# Side-chain replacements in a minibinder against a YCII-related domain-containing protein

The target is a YCII-related domain-containing protein, or possibly one domain of it: MDARQQLYLAVFVGSKDSAPMKAWLALSEDERRARERDGMAAWHAWVDRHREAIVELGGPLGKTKRIDTRGVADTANALGAFTIVRAASHDAAAALFEGHPHFTLFPGEAVEVMPILPVPGM

The starting design is a minibinder of 75 residues: MNEKEVKRAFLDLLIVIARKYARKVLEEQGGGEADEDDVTLLAAFLIPFLYHYLMKKYRGDIRKVVREHGELLDQ

The site combines helices, strands and loops of the target. Trp43, His44 and Val47 form a largely nonpolar surface with the loop from Leu57 to Pro60, and Met40, Phe106 and Pro107 extend it. Lys16, Arg33, Glu36 and Arg37 supply charges. The binder lays its second helix across most of the site, while its first helix meets the target between Arg33 and Met40.

All structures and binding effects described here come from computation, not experiment. Each mutant is made from, and compared with, the current lead, which at first is the starting design.

(1) D12Q replaces Asp12, a residue of the binder's first helix that forms a salt bridge with target Arg33. Predicted affinity is essentially unchanged, and the mutant is set aside. Neutral glutamine finds no lasting partner on the target, so the salt bridge seems to contribute little, as is common for ion pairs that compete with water.

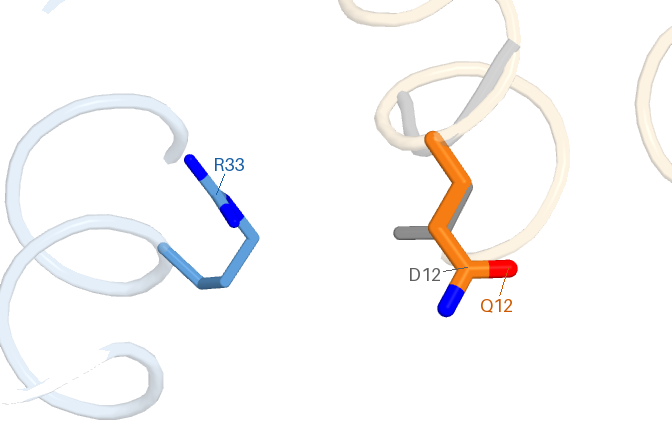
D12Q, with the old side chain in gray, the new one in orange and target Arg33 in blue. Only one of the repeated predictions is pictured each time, with dashes for its possible hydrogen bonds; only those that persist from model to model count as bonds in the text.

(2) Ile15, one turn along the same helix, rests against target Glu36. With I15M the modelled interface deteriorates, so isoleucine stays. Methionine reaches Arg33 as well as Glu36, but the added contact may not repay the cost of ordering a more flexible side chain.

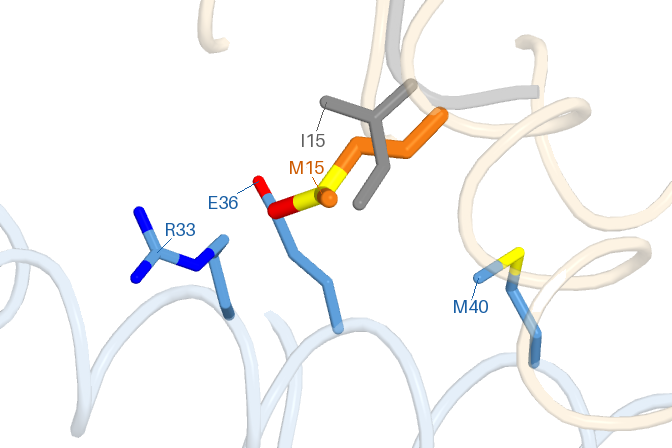
I15M beside target Arg33, Glu36 and Met40.

(3) L42I alters a leucine of the binder's second helix that only grazes target Leu61. Predicted affinity stays about level, and the current lead stands. Isoleucine makes no persistent contact, while binder Thr40 shifts from target Met21 to Leu25. Position 42 appears too peripheral for this change of shape to matter.

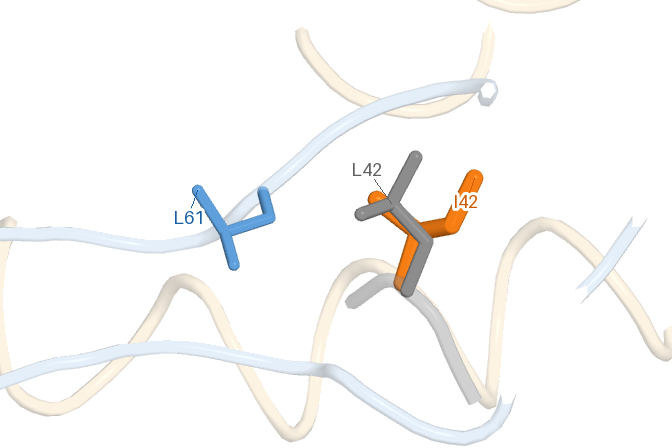
L42I and target Leu61.

(4) Pro48, in the second helix, lies against target Trp43 and Phe106. P48I gives a much lower predicted affinity and is discarded. Isoleucine keeps Trp43 but loses Phe106, and binder Ala44 and Phe45 part from target Pro107 and Gly14, respectively. A bulky side chain in place of the compact ring probably disturbs the seating of the preceding helical turn.

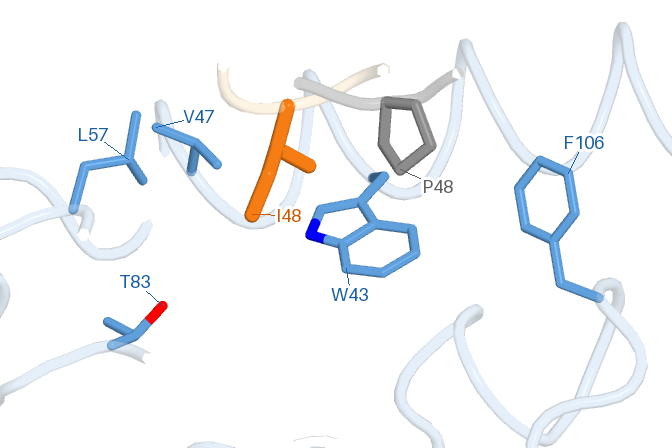
P48I among target Trp43, Val47, Leu57, Thr83 and Phe106.

(5) The next binder residue, Phe49, spreads its ring over target Trp43, Ala81 and the loop from Leu57 to Pro60. The replacement is F49L. The modelled interface deteriorates sharply, and phenylalanine is retained. Of those partners leucine touches only Leu57, and contacts also shift at binder Leu41, Ala44 and Phe45. Target Gly58 and Gly59 offer bare backbone, which a flat ring probably covers better than a branched chain can.

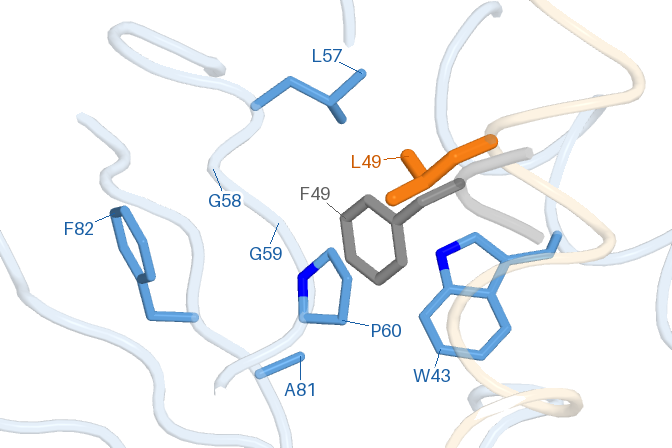
F49L with target Trp43, Ala81 and the loop from Leu57 to Pro60.

(6) F49S exchanges the same loop-covering ring for a small polar side chain. Predicted affinity is lower, and the mutant is dropped. Serine touches only target Pro60. Elsewhere, binder Asp35 loses its salt bridge to target Lys16, and new contacts form with target Trp24 and Leu25. Loss of the ring is again the likely cause, although the contacts do not clearly explain why serine costs less than leucine.

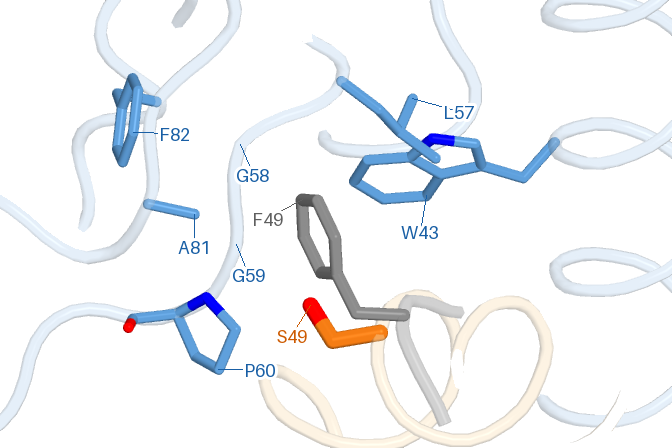
F49S with target Trp43, Leu57, Gly58, Gly59, Pro60 and Ala81.

(7) Binder Phe45, in the second helix, contacts target Phe12, Gly14, Gly80 and His102. F45H leaves predicted affinity much as it was and is not adopted. Histidine retains only Gly80, which suggests that the other contacts of the phenyl ring add little net stability.

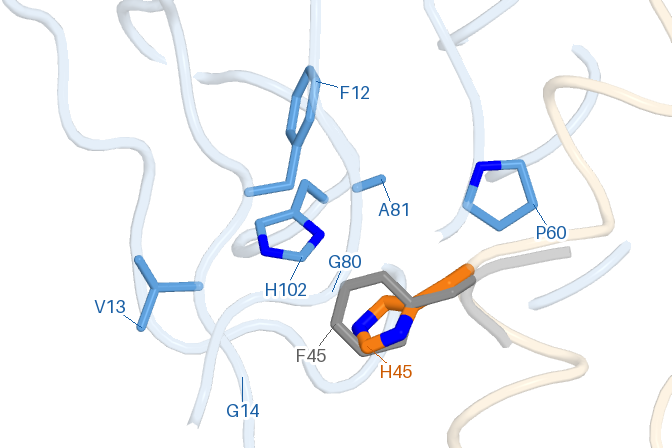
F45H near target Phe12, Gly14, Gly80 and His102.

(8) P48V puts valine in place of the binder proline that meets target Trp43 and Phe106. The modelled interface deteriorates, so proline remains. Valine holds Trp43 alone, and binder Phe45 loses target Phe12 and Gly14, although binder Tyr51 gains a hydrogen bond to target His44. The penalty is milder than with the larger isoleucine, consistent with limited room for a β-branched side chain.

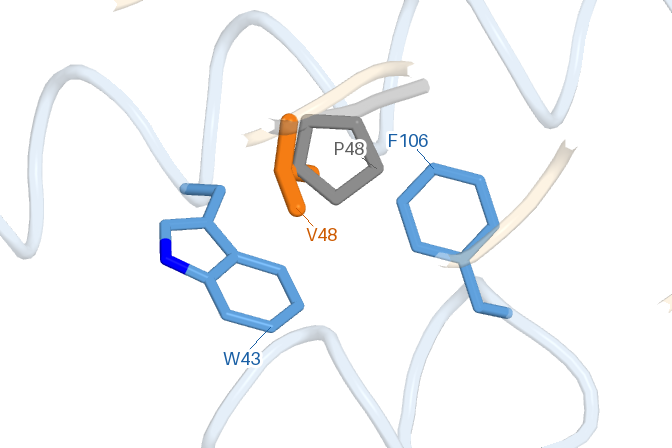
P48V with target Trp43 and Phe106.

(9) In the first helix, Leu11 lies on target Arg37 and Met40, and L11F enlarges it. There is no appreciable change in predicted affinity, and leucine is kept. Phenylalanine has the same partners, while binder Thr40 picks up target Leu25. This patch seems to accept either nonpolar shape.

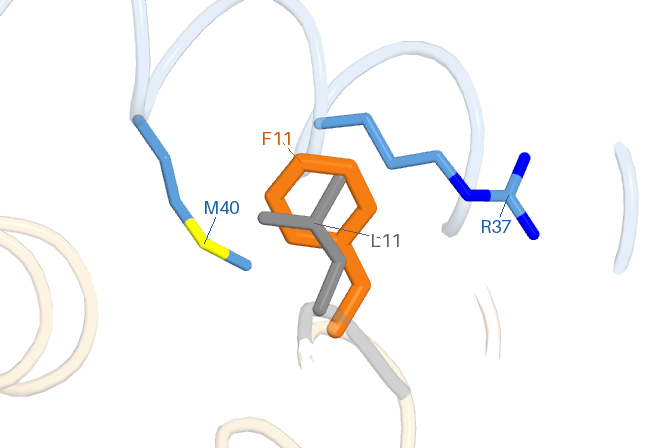
L11F against target Arg37 and Met40.

(10) F49Y adds a hydroxyl to the binder ring that covers target Trp43, Ala81 and Leu57 to Pro60. The modelled interface holds steady, and the current lead is unchanged. Tyrosine preserves all of this packing and forms a hydrogen bond to the backbone of target Phe82. The ring therefore appears to be what matters, and the new bond may merely compensate for stripping water from the hydroxyl.

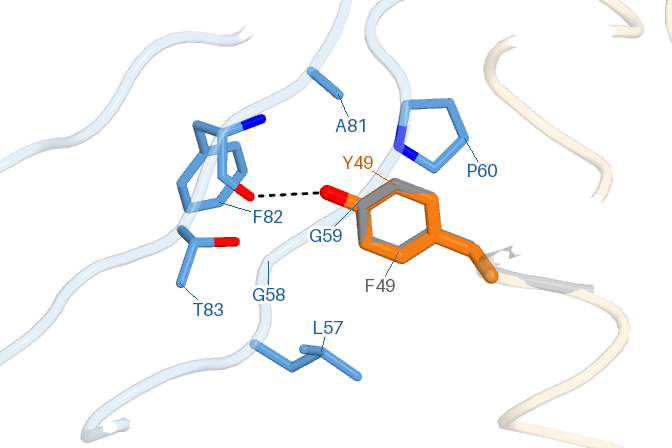
F49Y with target Leu57 to Pro60, Ala81 and Phe82.

(11) His52, further along the second helix, forms a hydrogen bond with target His44 and touches Val47 and Leu57. With H52F, predicted affinity is much higher, and this mutant becomes the current lead. Phenylalanine gives up the hydrogen bond but nestles against Trp43, His44, Val47 and Leu57. A nonpolar ring probably suits this hydrophobic surface better, and it is cheaper to bury than histidine. Target Met40 also changes partners, from binder Leu11 and Leu14 to Pro48, as Leu11 gains target Arg33 and Glu36.

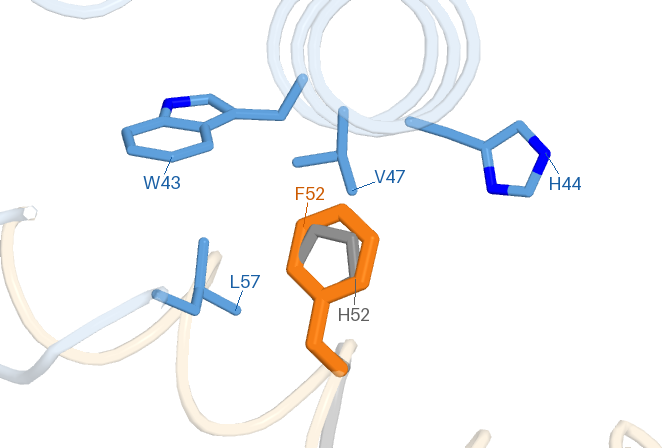
H52F among target Trp43, His44, Val47 and Leu57.

(12) L46I changes the branching of a second-helix leucine that touches target Pro60. The modelled interface improves, and the replacement is carried forward with H52F. Isoleucine likewise touches only Pro60, and binder Pro48 loses target Phe106, so the contacts do not account for the gain. A closer fit against Pro60 is one possibility.

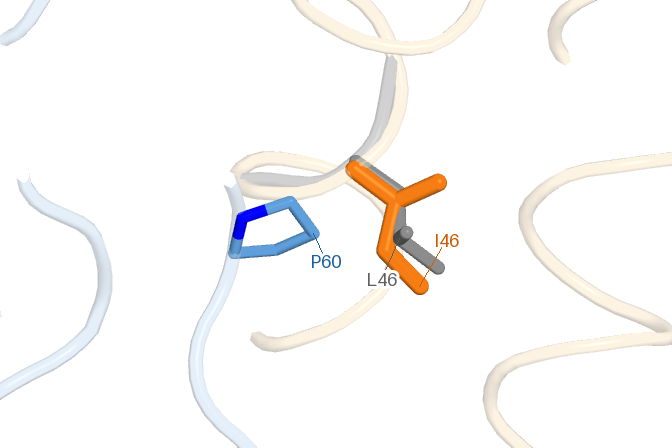
L46I beside target Pro60.

(13) Ala44, also in the second helix, presents its methyl group to target Pro107. After A44V, predicted affinity is about the same, and alanine stays. Valine reaches target Trp24 and Phe106 as well as Pro107, but its weaker preference for a helix may offset the extra packing.

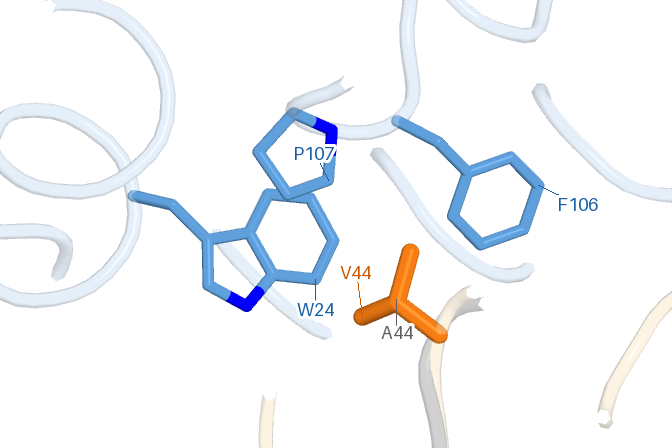
A44V with target Trp24, Phe106 and Pro107.

(14) F45N substitutes a small amide for the binder ring that meets target Phe12, Gly14, Gly80 and His102. The modelled interface is of similar quality, so the current lead stands. Like histidine, asparagine contacts only Gly80. Position 45 apparently needs no aromatic ring, which illustrates that a residue with many neighbors can still be replaceable.

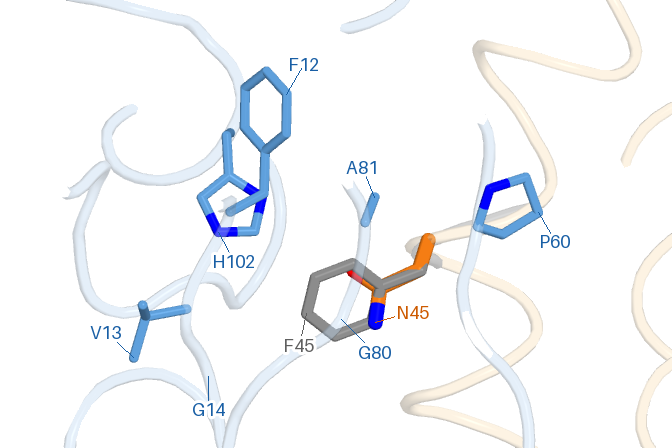
F45N near target Phe12, Gly14, Gly80 and His102.

(15) Binder Phe52 now sits against target Trp43, His44, Val47 and Leu57, and F52L makes it aliphatic. Predicted affinity is lower, and phenylalanine is kept. Leucine loses Trp43 while holding the others. Binder Leu11 and Leu14 return to target Met40, and binder Pro48 trades Met40 for Phe106. Neither histidine nor leucine engages Trp43, so the advantage of phenylalanine plausibly depends on reach as well as hydrophobicity.

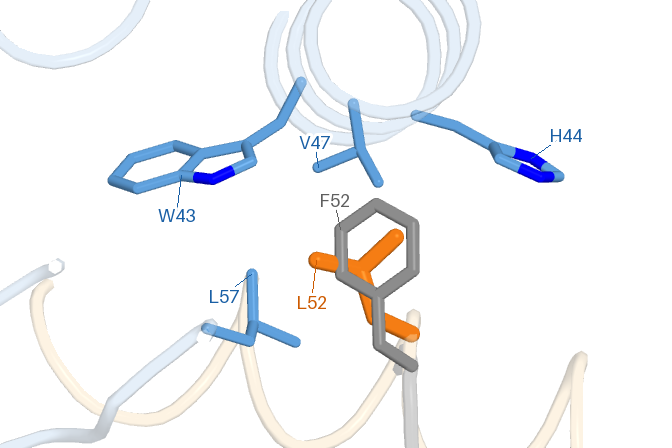
F52L among target Trp43, His44, Val47 and Leu57.

(16) F45W places an indole where binder Phe45 contacts target Phe12, Gly14, Gly80 and His102. The modelled interface deteriorates, and the mutant is discarded. Tryptophan loses Phe12 but adds target Met21, Pro107 and Gly108, and contacts rearrange at binder Leu11, Asp37, Asp38 and Thr40. Since smaller residues are tolerated here, the likely problem is bulk that shifts the binder on the site.

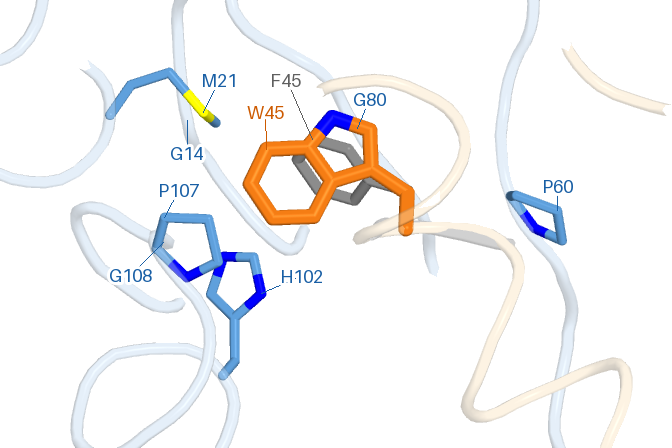
F45W with target Gly14, Met21, Gly80, His102, Pro107 and Gly108.

(17) Leu14, in the first helix, only brushes target Met40 in the current lead. L14V shortens it. Predicted affinity is higher, and the replacement is kept. Valine settles against Met40, as does binder Leu11, which leaves target Arg33 and Glu36. The shorter side chain may let the helix sit more snugly. The gain comes even though binder Asp12 loses its salt bridge to Arg33 and binder Arg8 comes to rest against the like-charged target Arg37.

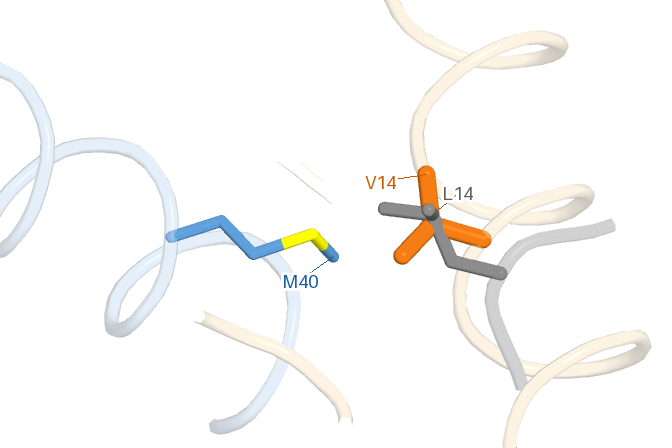
L14V beside target Met40.

The best design of the series combines H52F, L46I and L14V: MNEKEVKRAFLDLVIVIARKYARKVLEEQGGGEADEDDVTLLAAFIIPFLYFYLMKKYRGDIRKVVREHGELLDQ

Its predicted affinity is much higher than that of the starting design, and its interface is modelled with confidence.

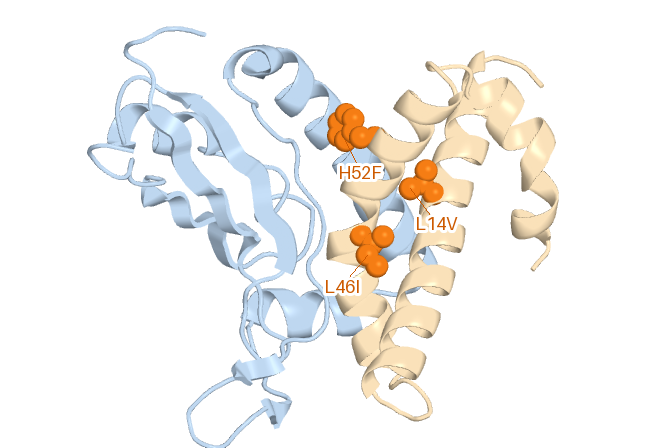
The final complex, with the target in pale blue, the binder in pale orange and the side chains that differ from the start as orange spheres.

Against this target, the predictions favor a binder helix that presents aromatic rings at positions 49 and 52. Phenylalanine or tyrosine at 49 covers the target's glycine-containing loop, and phenylalanine at 52 reaches target Trp43 where histidine and leucine do not. Beside them, compact proline is preferred at 48, and isoleucine is preferred to leucine at 46. On the first helix, the models favor valine at 14, against target Met40, and isoleucine over methionine at 15.

Binder positions 11, 12, 42 and 44 tolerate the replacements tried, and position 45 accepts phenylalanine, histidine or asparagine. Binder Asp35 and Asp38 pair with target Lys16 in the final model, but their contribution is untested. The predictions argue chiefly against removing the ring at 49 or 52, placing isoleucine or valine at 48, and enlarging position 45 to tryptophan.